# Building a two-helix binder against a macro domain: a walk through the interface

The target is a macro domain-containing protein from an unclassified member of the Gemmatimonadota, and the sequence may be one domain of it. Macro domains are best known for binding ADP-ribose and related molecules. The binder is a 65-residue minibinder whose two helices, helix 1 and helix 2, are the parts that matter here.

Target sequence: MIFVVGGDLASAAADAVVRPATTTLDLIDPALRTLDAAAGPRFAEQRRLRQQLAPGAAVVTGAGDLTAEFVVHAVLGRSAETVTPDAVSNAVAAALWQCTQWHITTLACPAVGVPALTTAESADVILPIIREHMRNADHPTTVLVILSDPQDQETFTARLGQG

Starting binder sequence: MKLSKKEKKEIKRKGKKSLIKFFEKLYKILKKNGIDISDEELNKLFKEGYDFLEALFKKIFEKID

Predicted structure:
């Protein structure tokens, strides 16, 4: 099931949260700075890499002080300026396959790819990928799309009926 | 102080997880009985419950603290 709800990604009642990230797992979506802050001081160490990841990759780490147990980092590019729809598509697909491998039942997800993508572009890219994955895999069984802006919630909700 | 930050976090997690499980079961019952509900309609109902629980937890913690 896919649900679109309001609230804060940092306090989502999910087993894992998707975090859009750079190739070094740094913050790529400025609106999610509060997620990193809520994850606390040990989170930076938990996401330290020795090598850069490719755009379209995903990696699972601990979640620090977040409500969720895990963070699934969706690697979008070197910087916000390099983010493409293809990188978002591949990173979300990779994140969902990590959920299958880790037996993650409930996944919370933001509008992956913003602000480089619009909210509508993010929805058009990620919702088909989530649907296809959930048809073919047992995990996750539920994806919560967490959006603070009511207009963004409406944008995603309108697209739930298109598939 | 009656509840820790960790205990409040666990109460919220359990409540919201219960709502998710309820909707999973509800959906299976509706499908088994041939009741067609759109994903958009189901989401609107879920969102109302989710938002209500968030508001309810805030009120509960204010009264206990």
């Amino acid at each position: 099931m896919i649900f679109v709800v309001g609230g804060d990604l940092a306090s989502a009642a999910a087993d894992a949260v998707v975090r859009p990230a750079t190739t070094t797992l740094d913050l790529i979506d400025p609106a999610l700075r509060t997620l990193d802050a809520a994850a606390g001081p040990r989170f930076a160490e938990q996401r330290r890499l020795r090598q850069q990841l490719a755009p379209g990759a995903a990696v699972v780490t601990g979640a620090g002080d977040l409500t969720a147990e895990f963070v699934v980092h969706a690697v979008l590019g070197r910087s916000a300026e390099t983010v493409t729809p293809d990188a978002v598509s591949n990173a979300v697909a990779a994140a969902l396959w990590q959920c299958t491998q880790w037996h993650i039942t409930t996944l919370a997800c933001p509008a992956v790819g913003v602000p480089a993508l619009t909210t509508a572009e993010s929805a058009d890219v990620i919702l088909p990928i989530i649907r296809e994955h959930m048809r073919n895999a047992d995990h996750p069984t539920t994806v919560l799309v967490i959006l603070s802006d009511p207009q963004d919630q409406e944008t995603f909700t309108a697209r739930l009926g298109q598939g | 102080m009656k509840l820790s930050k960790k205990e409040k976090k666990e109460i919220k997690r359990k409540g919201k997880k219960s709502l998710i499980k309820f909707f999973e079961k509800l959906y299976k019952i509706l499908k088994k009985n041939g009741i067609d509900i759109s994903d958009e309609e189901l989401n609107k109902l879920f969102k109302e419950g989710y938002d209500f629980l968030e508001a309810l937890f805030k009120k509960i913690f204010e009264k206990i603290d």

## The site on the target

The surface in question has three parts. The first is a set of strands, with Met1, Phe3, Val4 and Val5 near Thr142 and Leu144, and it is largely greasy. The second is a pair of loops, one holding Ala12, Ala13, Ala14 and Asp15, the other Asp65, Leu66 and Thr67. The third is the end of the chain, where a helix carries Glu154, Thr157, Ala158 and Leu160 and is followed by Gly161.

Everything below is computed, not measured: structures came from a prediction model, and each effect was judged by comparing how the modelled interfaces scored. Whether any of these designs really binds is unknown. The starting binder was the first reference, and the model could not settle on how it docks, so its side chains have no dependable contacts to describe.

## Both helices against the strands

Step 1 combined K16Y, in the first half of helix 1, with F46L, in the middle of helix 2. When introduced into this binder, the pair was predicted to impair binding to the target. The reference stayed as it was. Neither the old nor the new side chains had a trustworthy placement, so contacts cannot explain the drop. One possibility is that Leu at 46 gave up the bulk of the Phe ring, but Tyr16 could equally be to blame.

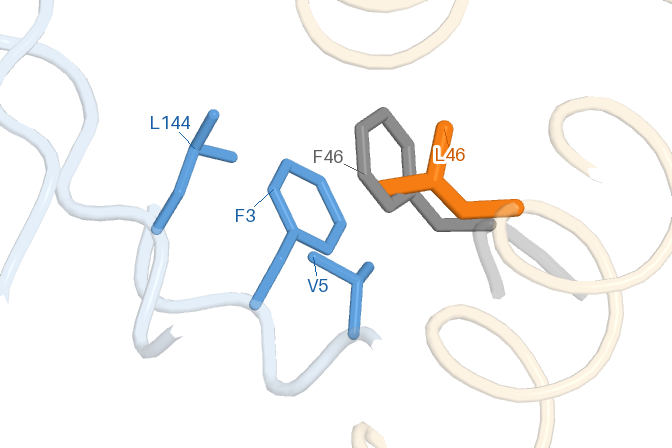
Close-up of F46L with the target's Phe3, Val5 and Leu144; the old side chain is gray, the new one orange and the target's residues blue. Each close-up shows one of several predicted models, with close polar atoms joined by dashes; the description keeps to bonds found in a majority of the models.

Step 2 paired E40R with L42I, both near the start of helix 2. Affinity of the binder for the target following these mutations, with the starting design as reference, was predicted to be maintained, so they were not carried forward. Position 40 went from negative to positive, while position 42 kept a greasy side chain of similar size. Docking was still unsettled, and the model gave no contacts that would show whether the two changes were each neutral or offset one another.

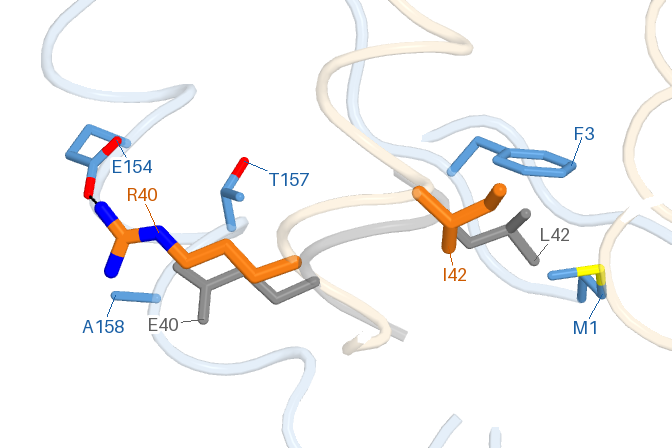
Close-up of E40R and L42I with the target's Met1, Phe3, Glu154, Thr157 and Ala158.

Step 3 went back to helix 1 with K16R and I20K. The sequence containing both was predicted to bind the target more loosely, and the reference was kept. Lys and Arg share a positive charge, so K16R was the milder swap on paper. I20K put a charge where a greasy side chain had been, which may have been costly if that residue faced the strands. With no reliable pose, that remains a guess.

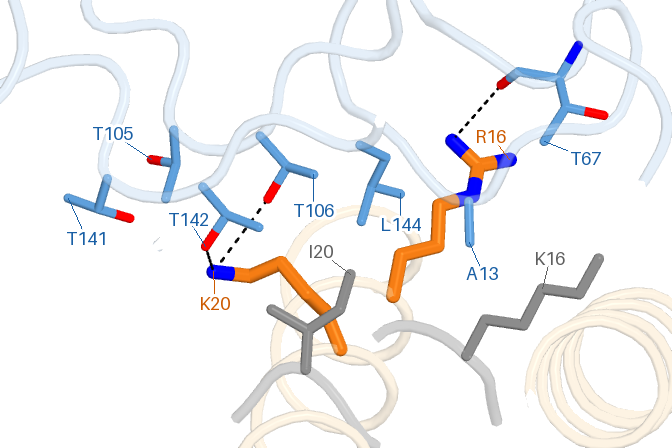
Close-up of I20K and K16R with the target's Ala13, Thr67, Thr105, Thr106, Thr141, Thr142 and Leu144.

Step 4 placed two Trp residues, R13W in helix 1 and F46W in helix 2. What happened to predicted binding with this pair is that it went down, and the reference did not change. R13W swapped a positive charge for a large aromatic ring, and F46W enlarged a ring already there. Extra size may have been hard to fit at one or both places, but the model never settled the binder well enough to say which.

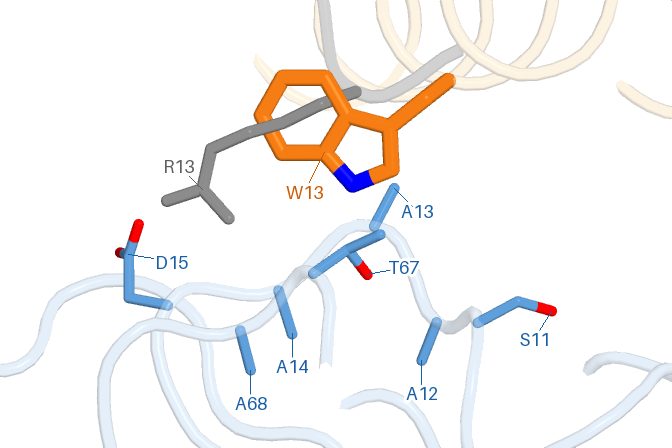
Close-up of R13W with the target's Ser11, Ala12, Ala13, Ala14, Asp15, Thr67 and Ala68.

Step 5 trimmed helix 1 with I20S, in its middle, and Y27V, further along. When introduced into this binder, the two mutations were predicted to have no effect on binding to the target, and the reference carried on without them. Ser is smaller and more polar than Ile, and Val lacks the ring of Tyr. Since no contacts could be trusted before or after, the result says only that the pair was tolerated in this unsettled starting design.

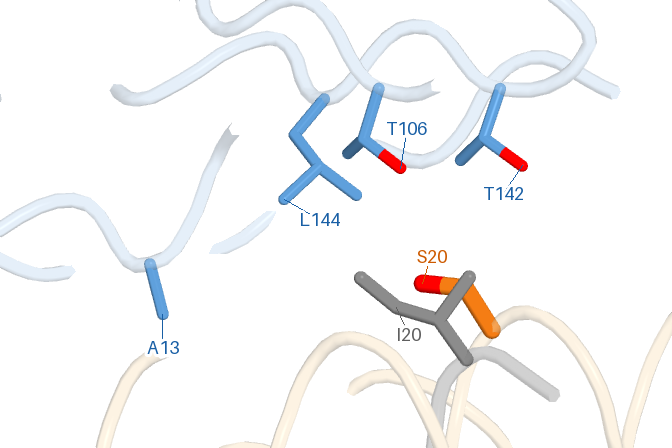
Close-up of I20S with the target's Ala13, Thr106, Thr142 and Leu144.

## The middle of helix 1 and the length of helix 2

Step 6 joined F23L, in helix 1, to E54M, late in helix 2. Affinity of the binder for the target following these mutations, with the starting design still the reference, was predicted to decrease. They were dropped. F23L removed an aromatic ring and E54M removed a negative charge. Either loss could have mattered, and the lack of a dependable pose leaves the cause open.

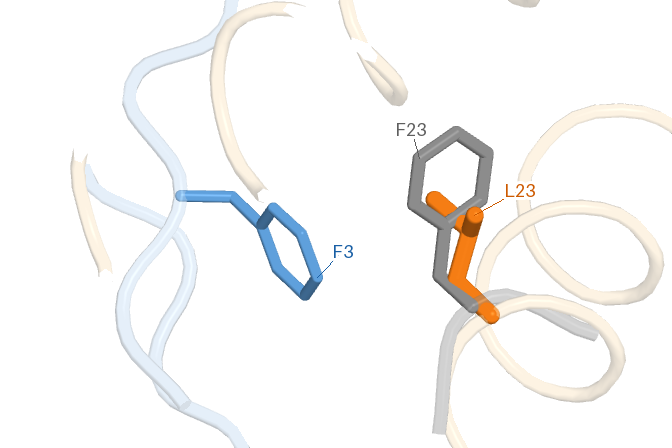
Close-up of F23L with the target's Phe3.

Step 7 made two polar positions greasy: K9L, early in helix 1, and N43I, in the first half of helix 2. The sequence containing both was predicted to bind the target more loosely, so the reference held. K9L cost a positive charge, and N43I cost a side chain able to hydrogen-bond. Losing polar character may be the common thread, though no contact was available to confirm it for either residue.

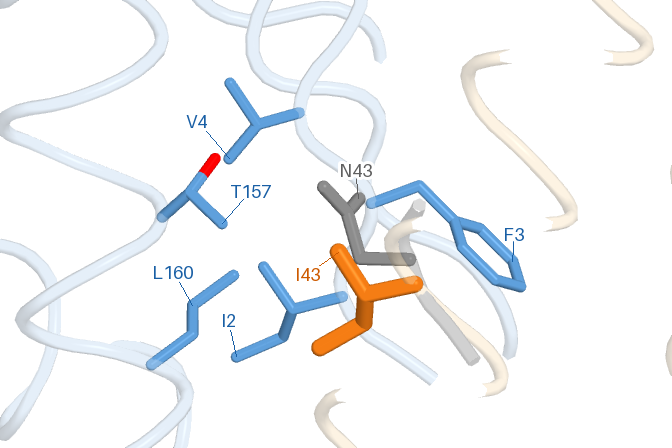
Close-up of N43I with the target's Ile2, Phe3, Val4, Thr157 and Leu160.

Step 8 tested L42F and E54L, both in helix 2. What happened to predicted binding with this pair is that it stayed put, and the reference was not replaced. Position 42 remained greasy but gained a ring, and position 54 lost its charge. As the docking was still uncertain, the contacts offer no reason for the flat result.

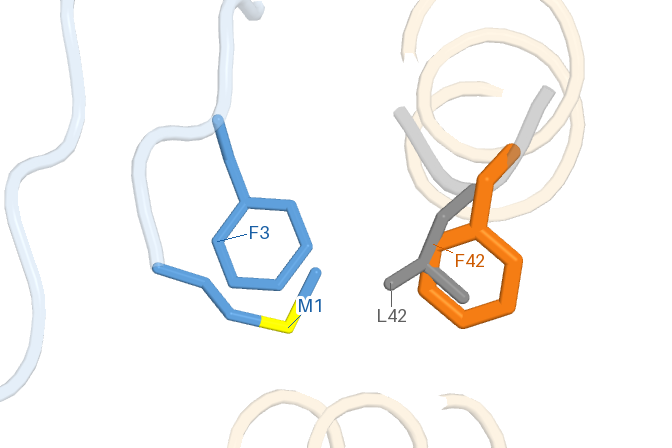
Close-up of L42F with the target's Met1 and Phe3.

Step 9 changed helix 2 with F46Q and D51Y. When introduced into this binder, the pair was predicted to impair binding to the target, and the reference remained. F46Q replaced a greasy aromatic side chain with a polar one, a poor exchange if position 46 faces greasy strands. D51Y swapped a negative charge for a bulky ring at the same time, so the drop cannot be pinned on Gln46 alone.

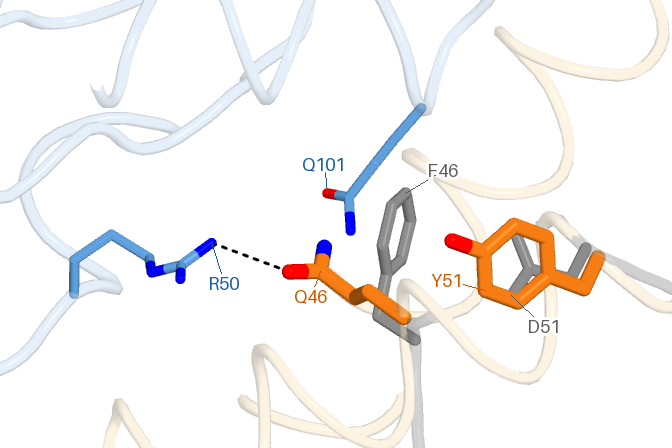
Close-up of F46Q and D51Y with the target's Arg50 and Gln101, the old binder laid onto the new pose.

Step 10 returned to position 43 with N43L, alongside E54D. Affinity of the binder for the target following these mutations, against the same reference, was predicted to decrease, and neither was kept. As with Ile in step 7, Leu43 could not offer the polar group that Asn had. E54D kept the negative charge on a shorter side chain. No settled contacts separated the two.

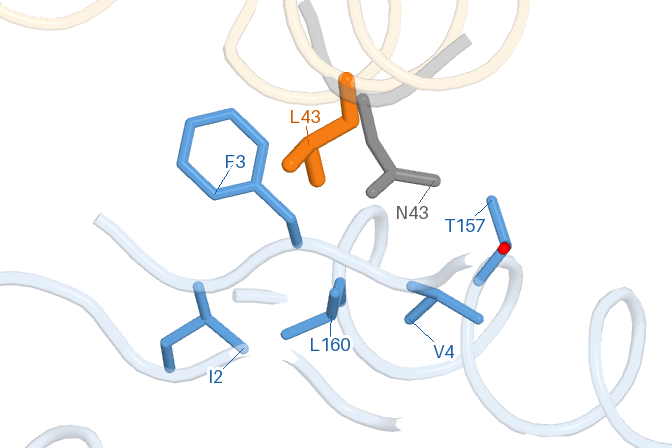
Close-up of N43L with the target's Ile2, Phe3, Val4, Thr157 and Leu160.

## The loop-facing side of helix 1

Step 11 put an aromatic residue at position 13 with R13F and took the charge off position 54 with E54L. The sequence containing both was predicted to bind the target with unchanged tightness, so the reference stayed. This time the model did place the new side chains: Phe13 lay against the target's Ala13 and Thr67, while Leu54 had no lasting contact with the target. A greasy ring can rest on Ala, but that contact brought no predicted net gain.

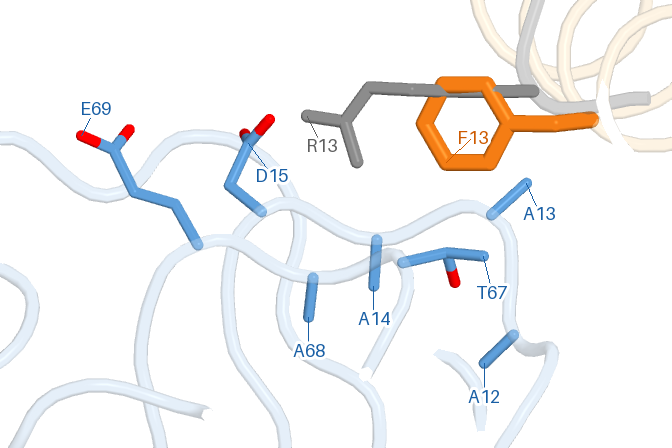
Close-up of R13F with the target's Ala12, Ala13, Ala14, Asp15, Thr67, Ala68 and Glu69.

Step 12 changed one aromatic residue in each helix, F23M and F46Y. What happened to predicted binding with these mutations is that it went down, and they were left out of the reference. F23M lost a ring. F46Y kept one but added a polar hydroxyl, which may sit poorly in greasy surroundings. The pose was again unsettled, so the two could not be told apart.

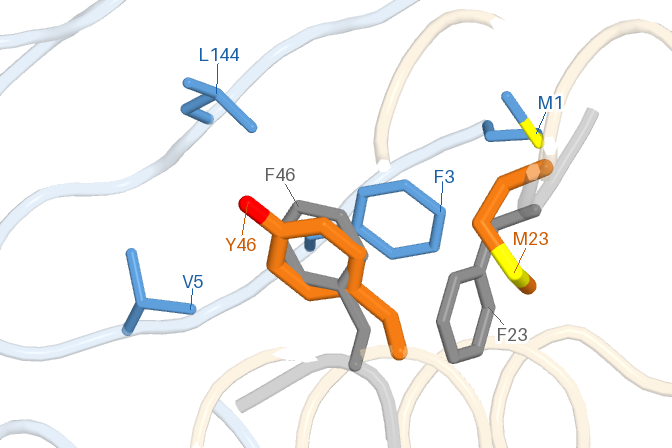
Close-up of F46Y and F23M with the target's Met1, Phe3, Val5 and Leu144.

Step 13 altered helix 1 twice, with R13M and I20L. When introduced into this binder, the pair was predicted to impair binding to the target, and the reference was unchanged. R13M removed a positive charge, while I20L only reshaped a greasy side chain. The lost charge is the bigger chemical change, but R13F in step 11 lost it too without a predicted penalty, so charge alone is not a sufficient explanation.

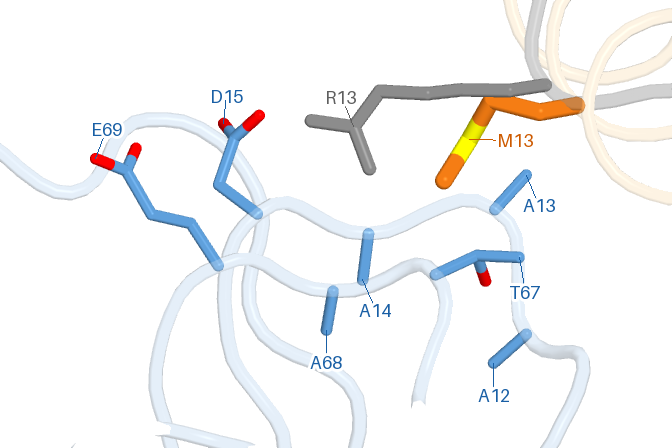
Close-up of R13M with the target's Ala12, Ala13, Ala14, Asp15, Thr67, Ala68 and Glu69.

## The start of helix 2 and the end of the target chain

Step 14 brought in D39P, at the start of helix 2, and K44R, a little further along. Affinity of the binder for the target following these mutations, with the starting design as reference, was predicted to increase by a large margin. Both were carried forward in a new reference. Pro39 now lay against the target's Leu160 and Gly161, whereas Arg44 had no lasting contact. A compact, uncharged side chain plausibly suits Leu160 better than Asp does, but the two mutations came together and K44R may have contributed.

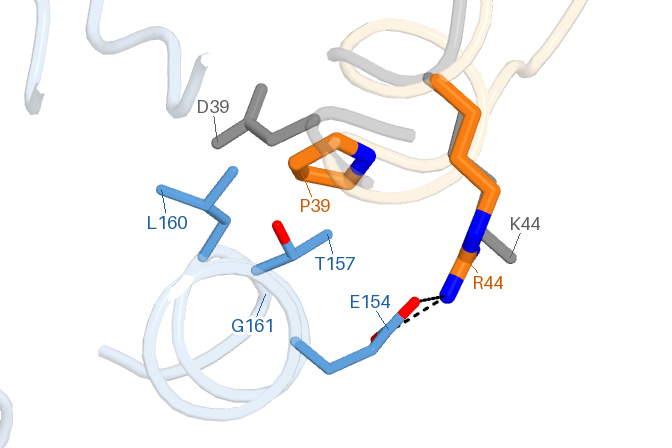
Close-up of D39P and K44R with the target's Glu154, Thr157, Leu160 and Gly161.

Step 15 undid that change with P39D and added R13K in helix 1. The sequence containing both was predicted to bind the target more loosely than the new reference, which therefore kept Pro39 and Arg13. Asp39 still touched Leu160 but lost Gly161. At position 13, Arg had hydrogen-bonded to the backbone of the target's Thr67; Lys instead rested against Ala13 and Thr67. The binder's Lys9 also lost its hydrogen bond to the backbone of Leu66, and Glu40 came close to Glu154, which has the same charge. That repulsion may have been part of the cost. Leu42 did gain a contact with Met1.

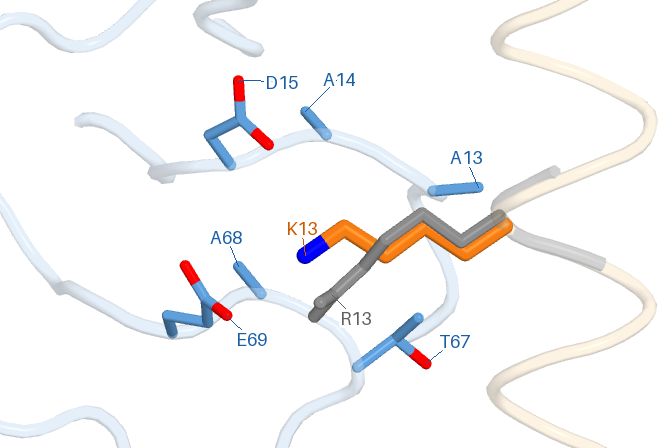
Close-up of R13K with the target's Ala13, Ala14, Asp15, Thr67, Ala68 and Glu69.

## The strand edge and the two loops

Step 16 combined K12L, in helix 1, with N43S, in helix 2. What happened to predicted binding with this pair is that it went up, clearly, and both became part of the reference. Lys12 had only grazed the target's Ser11 and Ala13, and Leu12 made no lasting contact. Asn43 had touched Phe3, Val4 and Leu160 and hydrogen-bonded to the backbone of Val4; the smaller Ser43 kept that hydrogen bond and the contact with Phe3. Elsewhere, Arg13 and Lys17 now met Ala13 and Phe23 met Phe3, while Lys9 and Arg13 lost hydrogen bonds to the Asp65–Thr67 loop. Contacts went both ways, so they do not fully explain the gain.

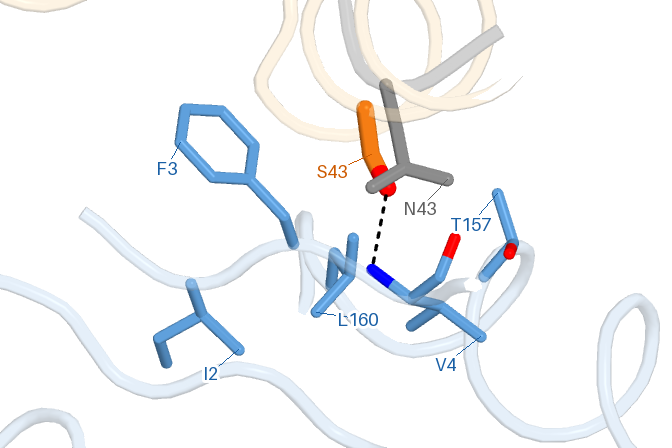
Close-up of N43S with the target's Ile2, Phe3, Val4, Thr157 and Leu160.

Step 17 set R13K beside K16V, both in helix 1. When introduced into this binder, the pair was predicted to improve binding to the target, again clearly, and it was carried forward. Arg13 had touched only Ala13, while Lys13 reached Thr67 as well. Lys16 and Val16 both rested on Ala13, a small greasy residue that an uncharged Val may suit better. Lys9 regained its hydrogen bonds to the backbone of Asp65 and Leu66. In exchange, Lys17 lost Ala13, Ile20 lost Leu144 and Phe23 lost Phe3.

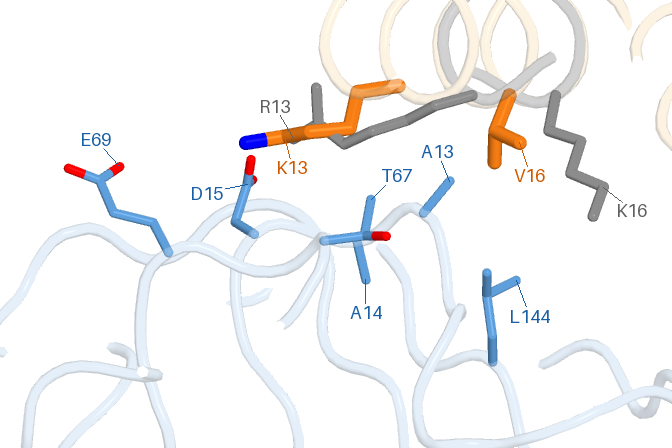
Close-up of R13K and K16V with the target's Ala13, Ala14, Asp15, Thr67, Glu69 and Leu144.

## The design at the end of the series

The best design overall was the one from step 17, carrying K12L, R13K, K16V, D39P, N43S and K44R. It was predicted to bind far better than the starting binder, and the model placed its interface with confidence.

Final binder sequence: MKLSKKEKKEILKKGVKSLIKFFEKLYKILKKNGIDISPEELSRLFKEGYDFLEALFKKIFEKID

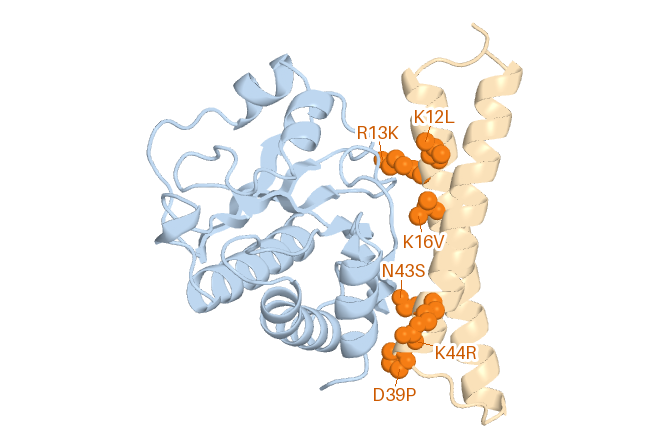
The whole final complex, with the target pale blue, the binder pale orange and the side chains that differ from the start shown as orange spheres.

## What this target wants from a binder

Against the strands, the predictions favor a greasy patch on helix 2. Phe46 is the anchor, resting on the target's Phe3, Val5 and Leu144. Leu, Trp, Gln and Tyr there all came with predicted losses, though always beside a second mutation. Leu42 covers Met1 and Phe3, and Ile or Phe seemed tolerable in the starting design. Position 43 needs something small and polar: Ser43 hydrogen-bonds to the backbone of Val4, while the pairs containing Ile or Leu fell.

At the end of the target chain, Pro39 against Leu160 and Gly161 looks valuable. Restoring Asp went with a loss, and its partner R13K later featured in a gain, which points towards position 39 without proving it. Nearby, Arg44 forms a salt bridge with Glu154 in the final model, so a positive charge makes sense there. Glu40 hydrogen-bonds to the backbone of Gly161, but must avoid crowding Glu154.

Facing the loops, helix 1 wants positive charge at its edges and a small greasy residue between. Lys9 hydrogen-bonds to the backbone of Asp65 and Leu66, Lys17 pairs with Asp15, and Lys13 lies on Ala13 and Thr67. Val16 fits against Ala13, where the pairs with Tyr or Arg did worse.

Some positions remain unclear. Ile20 touches Thr142, yet Ser was tolerated there in one pair. Replacing Phe23 with Leu or Met accompanied losses, although Phe23 has no target contact in the final model. The things to avoid are polar or resized side chains at 46, bulky greasy ones at 43, and negative charge facing Glu154.